# Designing a minibinder against acetolactate synthase

The target was acetolactate synthase from Gammaproteobacteria.

Target sequence: MTNNKHNETPVAHLSLICTSNSILLERLLQIVRYRGFQVLNMSSNDLDNGDTEVNFLVKGQAKLTTLKKSLETLIDVQQCYLTDDKAKLATLLEMGFSSMNNPFIGNSAQQQAVG

Starting binder: MTAAERRAGFQARKLLVYSDDLPDDGASKARMRERLENYLRFLEKNGIPEAPFAERIAVVRRRLA

The two are predicted to dock like this:
Amino acid sequence: MTNNKHNETPVAHLSLICTSNSILLERLLQIVRYRGFQVLNMSSNDLDNGDTEVNFLVKGQAKLTTLKKSLETLIDVQQCYLTDDKAKLATLLEMGFSSMNNPFIGNSAQQQAVG
Amino acid sequence: MTAAERRAGFQARKLLVYSDDLPDDGASKARMRERLENYLRFLEKNGIPEAPFAERIAVVRRRLA
Repeated sequence: MTNNKHNETPVAHLSLICTSNSILLERLLQIVRYRGFQVLNMSSNDLDNGDTEVNFLVKGQAKLTTLKKSLETLIDVQQCYLTDDKAKLATLLEMGFSSMNNPFIGNSAQQQAVG
Repeated sequence: MTAAERRAGFQARKLLVYSDDLPDDGASKARMRERLENYLRFLEKNGIPEAPFAERIAVVRRRLA
């Protein structure tokens, strides 16, 4: 038994609706890292009602349910949705199944349906 | 395609994906219904037609009924 490339780290998408404040993104990132996940992508948008929409793409071998619970404990987090289902990820990112576990390789829109 | 149109597409995909596995309770449906309403207001505010997203919107509405 040797070290090899069988280490495939799962990817997940998180969608949050949060109360806005000056340290929101820093606090969210702190929780994600504390729970053992690497952030592959993060984006945020202000909503008309003053709240903030935050999206994460993360990877890590820790339990997503633990991450979800940790995020939901923050008073500023109003809604927290996540999925690691490959078909749902493909839908969210507009990827084919061949894109698997490499979310930033430029395959998200380039190789879909290309004959 | 404008940034607003790309965001509309992404938001429609999120609605479709995250409405599929909602917990069976009224609070969960109410939160997703609020998200759908915000999406529809976003389309209207930005002059984006609903037609390209109509099938996805219909699926989400059925899940929230």

All structures and binding effects here were predicted by computation, and none was measured experimentally.

## Variant 1: R13F and D21S

R13F with D21S ranked far lower than the starting design, the initial reference. In the binder's first helix, R13 had hydrogen-bonded to the backbone of target T91 and L92 and formed a salt bridge with target E94, while D21 had paired with target K88. Neither replacement carried a charge, and the variant could not be placed reliably on the target.

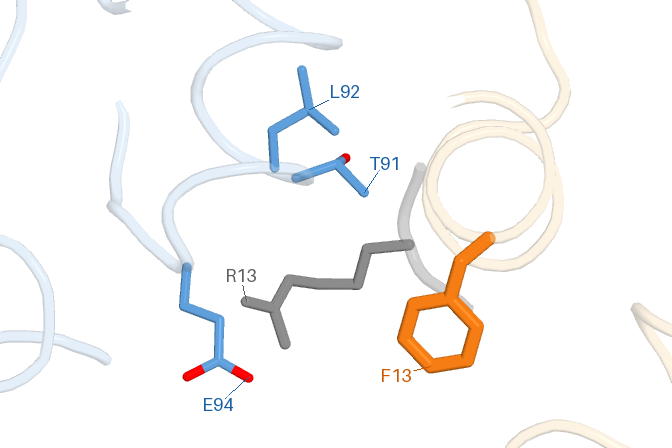
R13F overlaid on the reference pose, with the old side chain gray, the new one orange and target T91, L92 and E94 blue. These views use one predicted model apiece and draw its polar contacts as dashes; the description keeps to bonds found in a majority of the models.

## Variant 2: R13L and P49D

Combining R13L and P49D gave a much poorer predicted binder, with no dependable pose. Leucine could not supply R13's side-chain hydrogen bonds. P49 had made no lasting target contact, although replacing a loop proline might have affected the binder's fold.

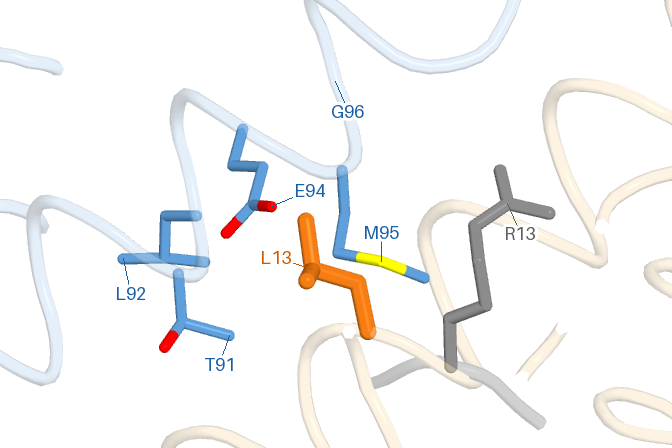
R13L beside target T91, L92, E94 and M95.

## Variant 3: R7D and V17A

The calculation strongly disfavored R7D with V17A and left the pose uncertain. Both sites lay in the first helix: R7 had touched target N45 and paired with target E53, and V17 had nestled against target K88, T91 and L92. Aspartate may have repelled the glutamate, while alanine offered less packing surface.

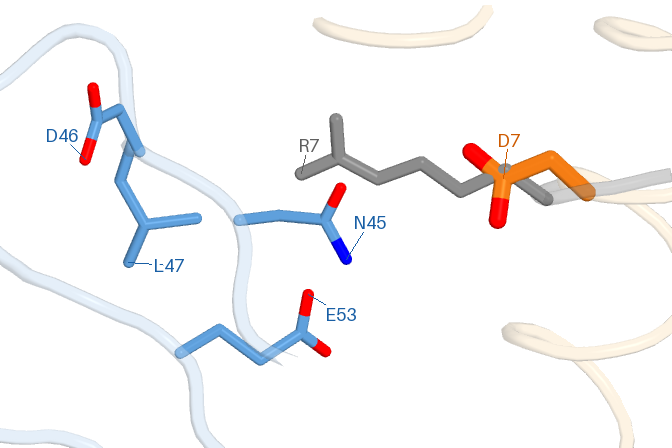
R7D overlaid on the reference pose near target N45, D46, L47 and E53.

## Variant 4: Y18R and R31A

Y18R and R31A were predicted to destabilize the complex greatly, and no convincing pose emerged. Y18 had hydrogen-bonded to target H13 and packed against target S15, Y81, L82, T83 and L92, a fit that flexible, charged arginine probably could not reproduce. In the second helix, R31 had rested on target Q79, so shortening it may also have mattered.

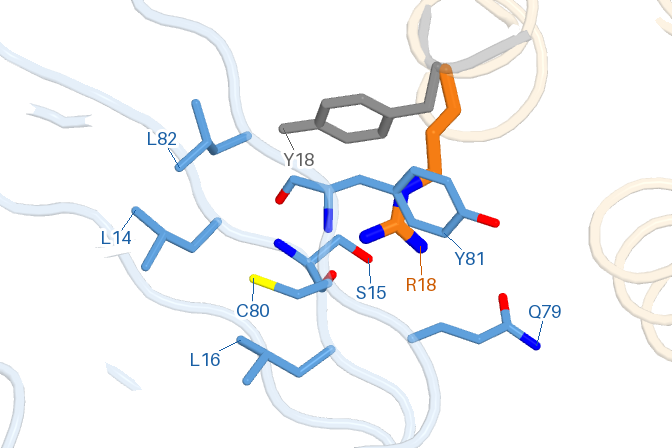
Y18R overlaid on the reference pose near target S15, Y81 and L82.

## Variant 5: V17E and D21N

With V17E and D21N, the design ranked far lower and its placement was unclear. Glutamate put a charge where valine had packed against the target helix, including nonpolar L92. Asparagine removed the charge that had paired with target K88.

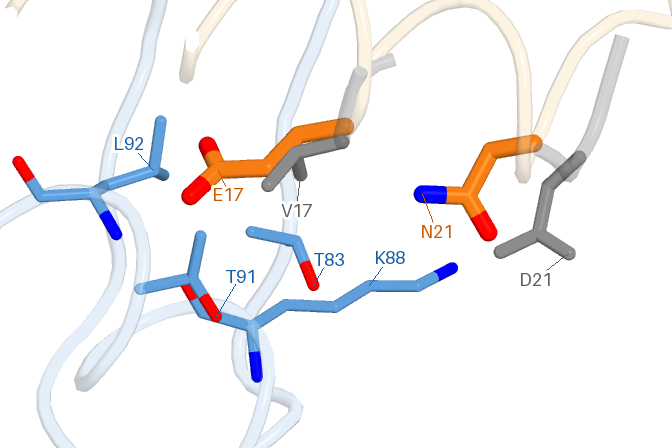
V17E and D21N overlaid on the reference pose near target T83, K88, T91 and L92.

## Variant 6: V17R and L22R

V17R plus L22R was heavily disfavored by the calculation, which found no reliable pose. Arginine may have crowded valine's site and repelled target K88. The binder's loop residue L22 had only grazed target Y81.

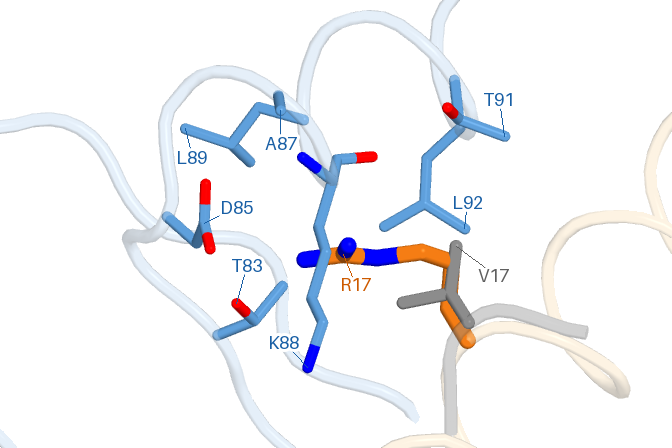
V17R overlaid on the reference pose near target K88, T91 and L92.

## Variant 7: V17A and M32S

V17A with M32S made a far poorer predicted binder, of uncertain orientation. V17 had packed against the target helix, and M32, in the binder's second helix, against target Y81. Shrinking both probably sacrificed too much hydrophobic contact.

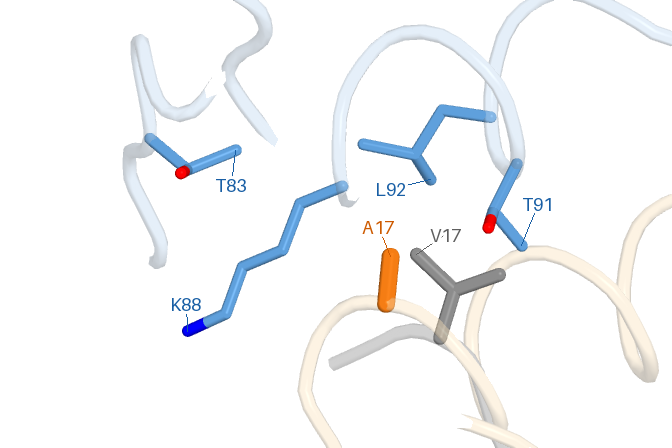
V17A beside target T83, K88, T91 and L92.

## Variant 8: K14V and M32F

K14V with M32F ranked higher and became the reference. In the first helix, K14 had touched target H13 and L92, paired with target E53 and hydrogen-bonded to target N55; valine kept only the L92 contact. F32 packed against target Y81, as methionine had. Elsewhere, binder R35 gained contact with target I17, while binder R7 lost its salt bridge. Nonpolar packing may have outweighed the lost polar contacts, but neither change was tested alone.

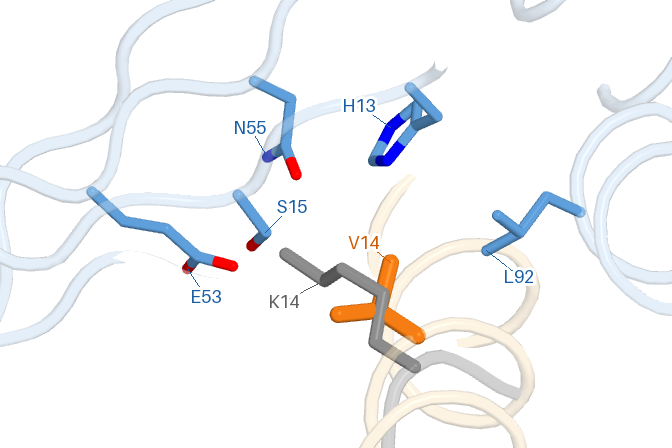
K14V beside target H13, E53, N55 and L92.

## Variant 9: R13M and R41K

R13M and R41K ranked far below the new reference. Methionine lay against target T91 and M95 but lacked arginine's backbone hydrogen bonds and salt bridge. In the second helix, K41 packed against target D48, which R41 had only brushed, making position 13 the likelier source of the loss.

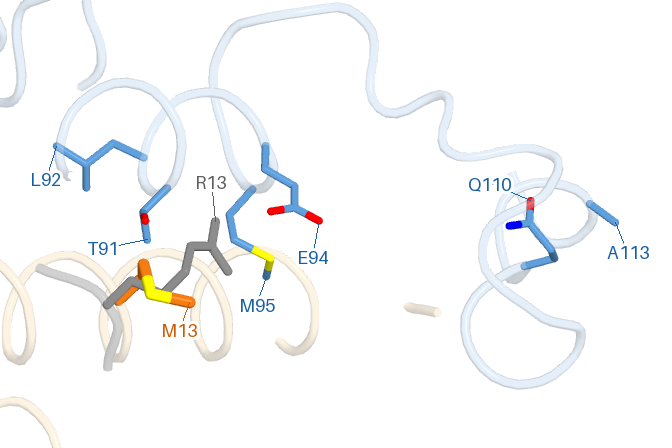
R13M beside target T91, L92, E94 and M95.

## Variant 10: R35W and R41S

R35W and R41S were predicted to stabilize the complex, and both were carried forward. In the second helix, R35 had hydrogen-bonded to target S15, touched target I17 and paired with target E53. Tryptophan spread across target S15, I17, E53 and Y81 and hydrogen-bonded to that glutamate, suggesting that a broad ring with a donor suited these strands.

S41 added a hydrogen bond to target D48. Binder R7 also regained its salt bridge, and binder F10 reached target H13.

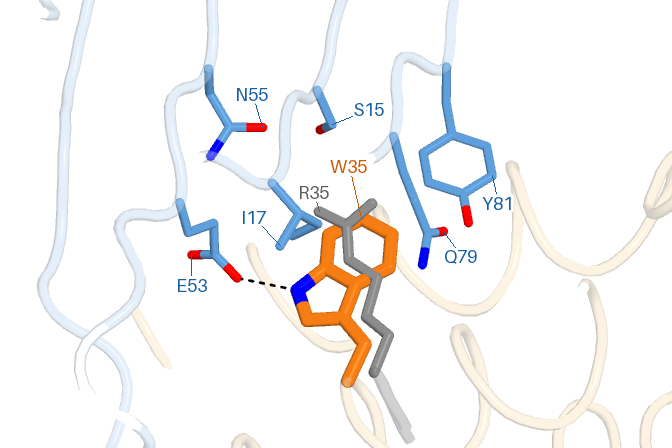
R35W beside target S15, I17, E53 and Y81.

## Variant 11: R7K and F32H

The pair R7K and F32H produced a much poorer predicted binder in a different pose. K7 merely skimmed target L47 and N49, giving up arginine's contacts with target N45 and E53. The more polar H32 lost phenylalanine's packing against target Y81. Preserving a charge and a ring was not enough.

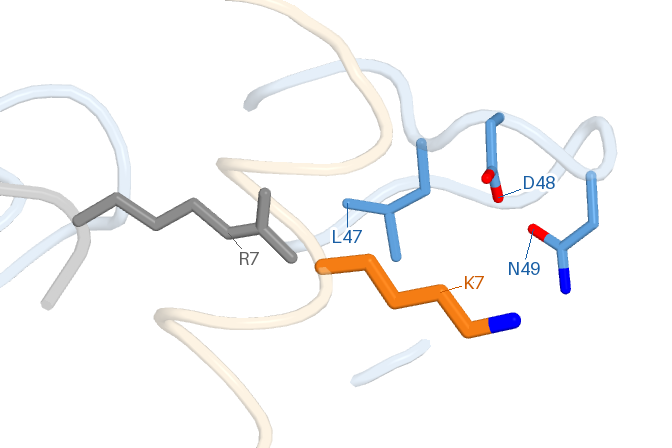
R7K near target L47, D48 and N49, with the old binder overlaid on the new pose.

## Variant 12: R13H and K45H

R13H with K45H ranked lower, and the pose shifted. H13 of the binder still hydrogen-bonded to target T91, but lost arginine's bond to the target L92 backbone and its salt bridge. In the second helix, K45's salt bridge with target D48 gave way to a glancing contact. Histidine's shorter reach and usually neutral charge could explain both losses.

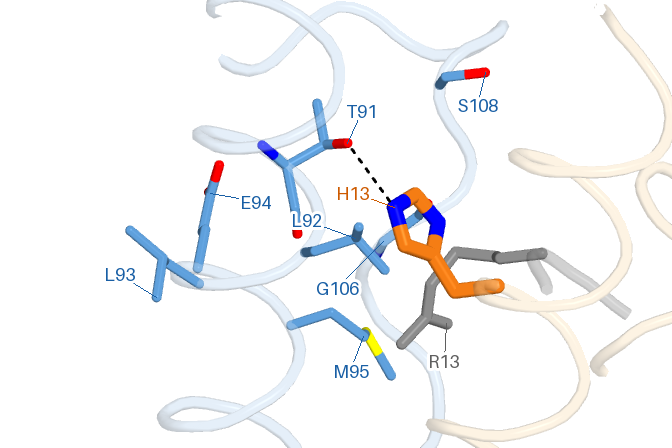
R13H beside target T91, L92, E94 and M95.

## Variant 13: L16A and N38L

The calculation favored L16A with N38L, and this variant became the reference. L16 had scarcely reached target T91, and alanine made no persistent contact. In the second helix, N38 had touched target L47; leucine packed against both L47 and N49, plausibly a better match for the nonpolar L47.

Binder R7 and R31 gained hydrogen bonds involving backbone atoms, to target D46 and Q79 respectively, and binder R13 reached target M95. The gain came despite R13 losing its salt bridge and W35 its packing against target E53.

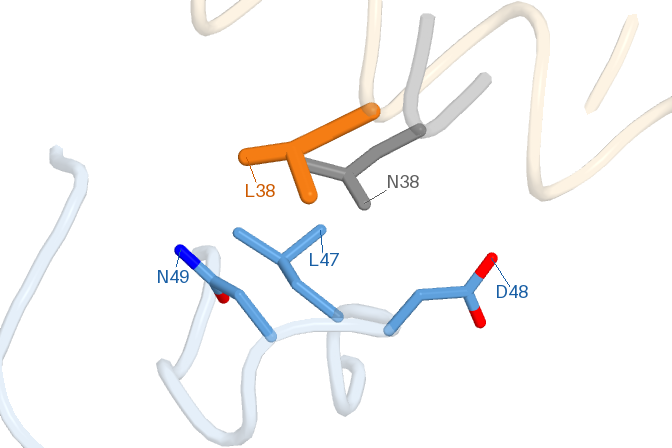
N38L beside target L47, D48 and N49.

## Variant 14: S28R and R31K

Together, S28R and R31K were predicted to destabilize the complex severely, and the binder adopted another pose. K31 lost arginine's contacts with target Q79. Position 28, also in the second helix, had no stable target contact before or after, so the contacts did little to explain the size of the drop.

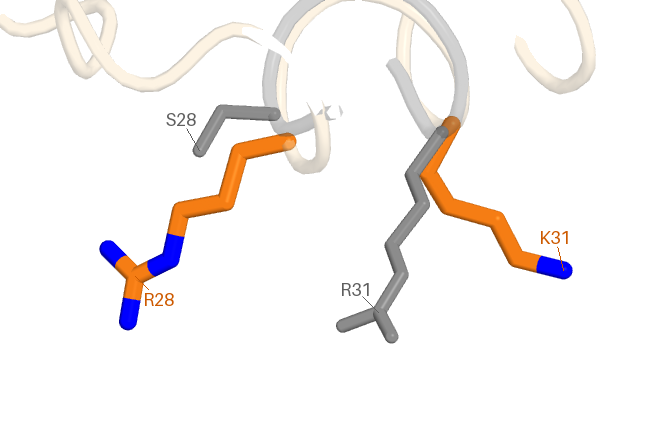
R31K and S28R, with the old binder overlaid on the new pose and no target residue close enough to draw.

## Variant 15: Q11K and D21T

Q11K and D21T yielded a poorer predicted binder. In the first helix, K11 exchanged glutamine's hydrogen bond and packing with target E53 for a salt bridge. T21 hardly touched target K88, aspartate's former salt-bridge partner. The new ion pair apparently did not make up for the losses.

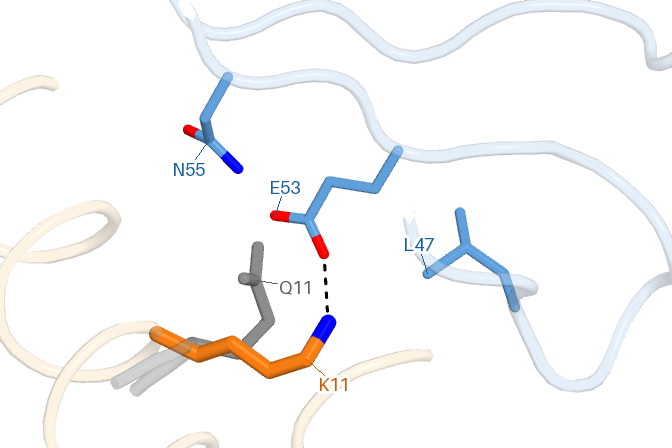
Q11K beside target L47, E53 and N55.

## Variant 16: R31K and E34R

R31K with E34R ranked about level with the reference and was not kept. K31 preserved the packing and backbone hydrogen bond with target Q79, while R34 gave up only a marginal contact with that residue. This tolerance suggested that S28R, alone or in combination, had driven the drop in variant 14.

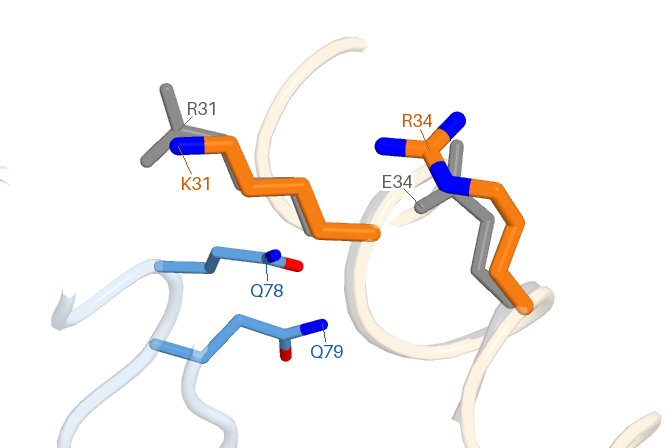
R31K and E34R beside target Q78 and Q79.

## Variant 17: R31K and K45R

R31K and K45R left the ranking essentially unchanged, so the reference stood. K31 again held the contacts with target Q79, and R45 retained lysine's packing and salt bridge with target D48. Either long, positive side chain seemed to serve at these sites.

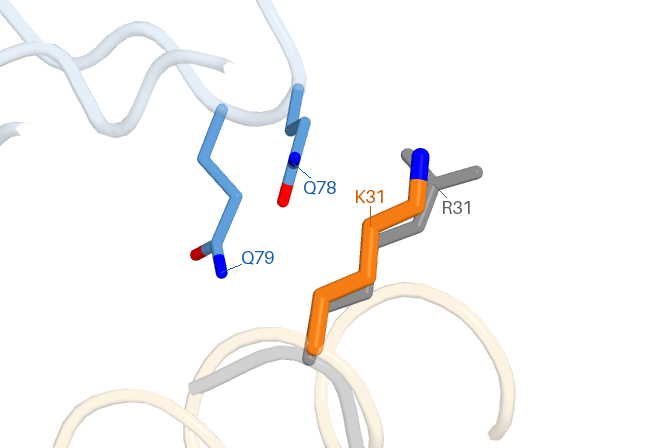
R31K beside target Q78 and Q79.

## The final design

Variant 13 was the best overall and a far better predicted binder than the start, with a confidently modelled interface. It carried K14V, L16A, M32F, R35W, N38L and R41S.

Final sequence: MTAAERRAGFQARVLAVYSDDLPDDGASKARFREWLELYLSFLEKNGIPEAPFAERIAVVRRRLA

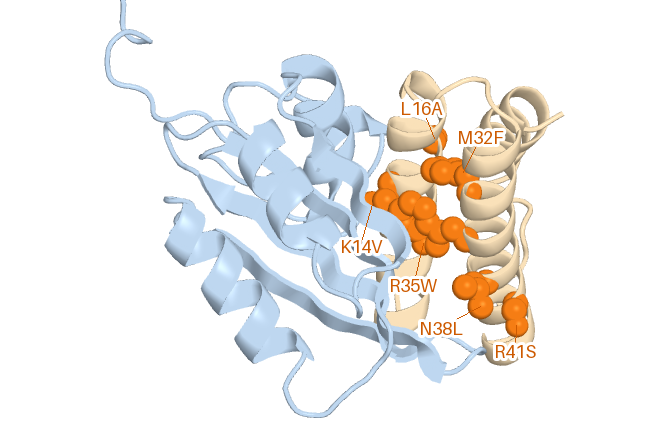
The final complex, with the target pale blue, the binder pale orange and side chains that differ from the start as orange spheres.

## What this target wants from a binder

On the binder's first helix, the predictions favored arginine at 7 to reach target E53, arginine at 13 to hydrogen-bond to the target backbone, and compact valines at 14 and 17 against the target helix. They also favored keeping Y18 for packing and hydrogen bonding, Q11 beside target E53, and acidic D21, which joined D20 in pairing with target K88.

On the second helix, they favored aromatic F32 and W35 over the target strands around Y81, and nonpolar L38 against target L47. Small, polar S41 and a positive residue at 45 suited target D48, while arginine or lysine at 31 served target Q79.

The predictions disfavored variants with nonpolar residues at 13, smaller or charged residues at 17, polar residues at 32, arginine at 28, or replacements for R7, Y18 or D21. Because every variant carried two changes, these preferences for single positions remain inferences.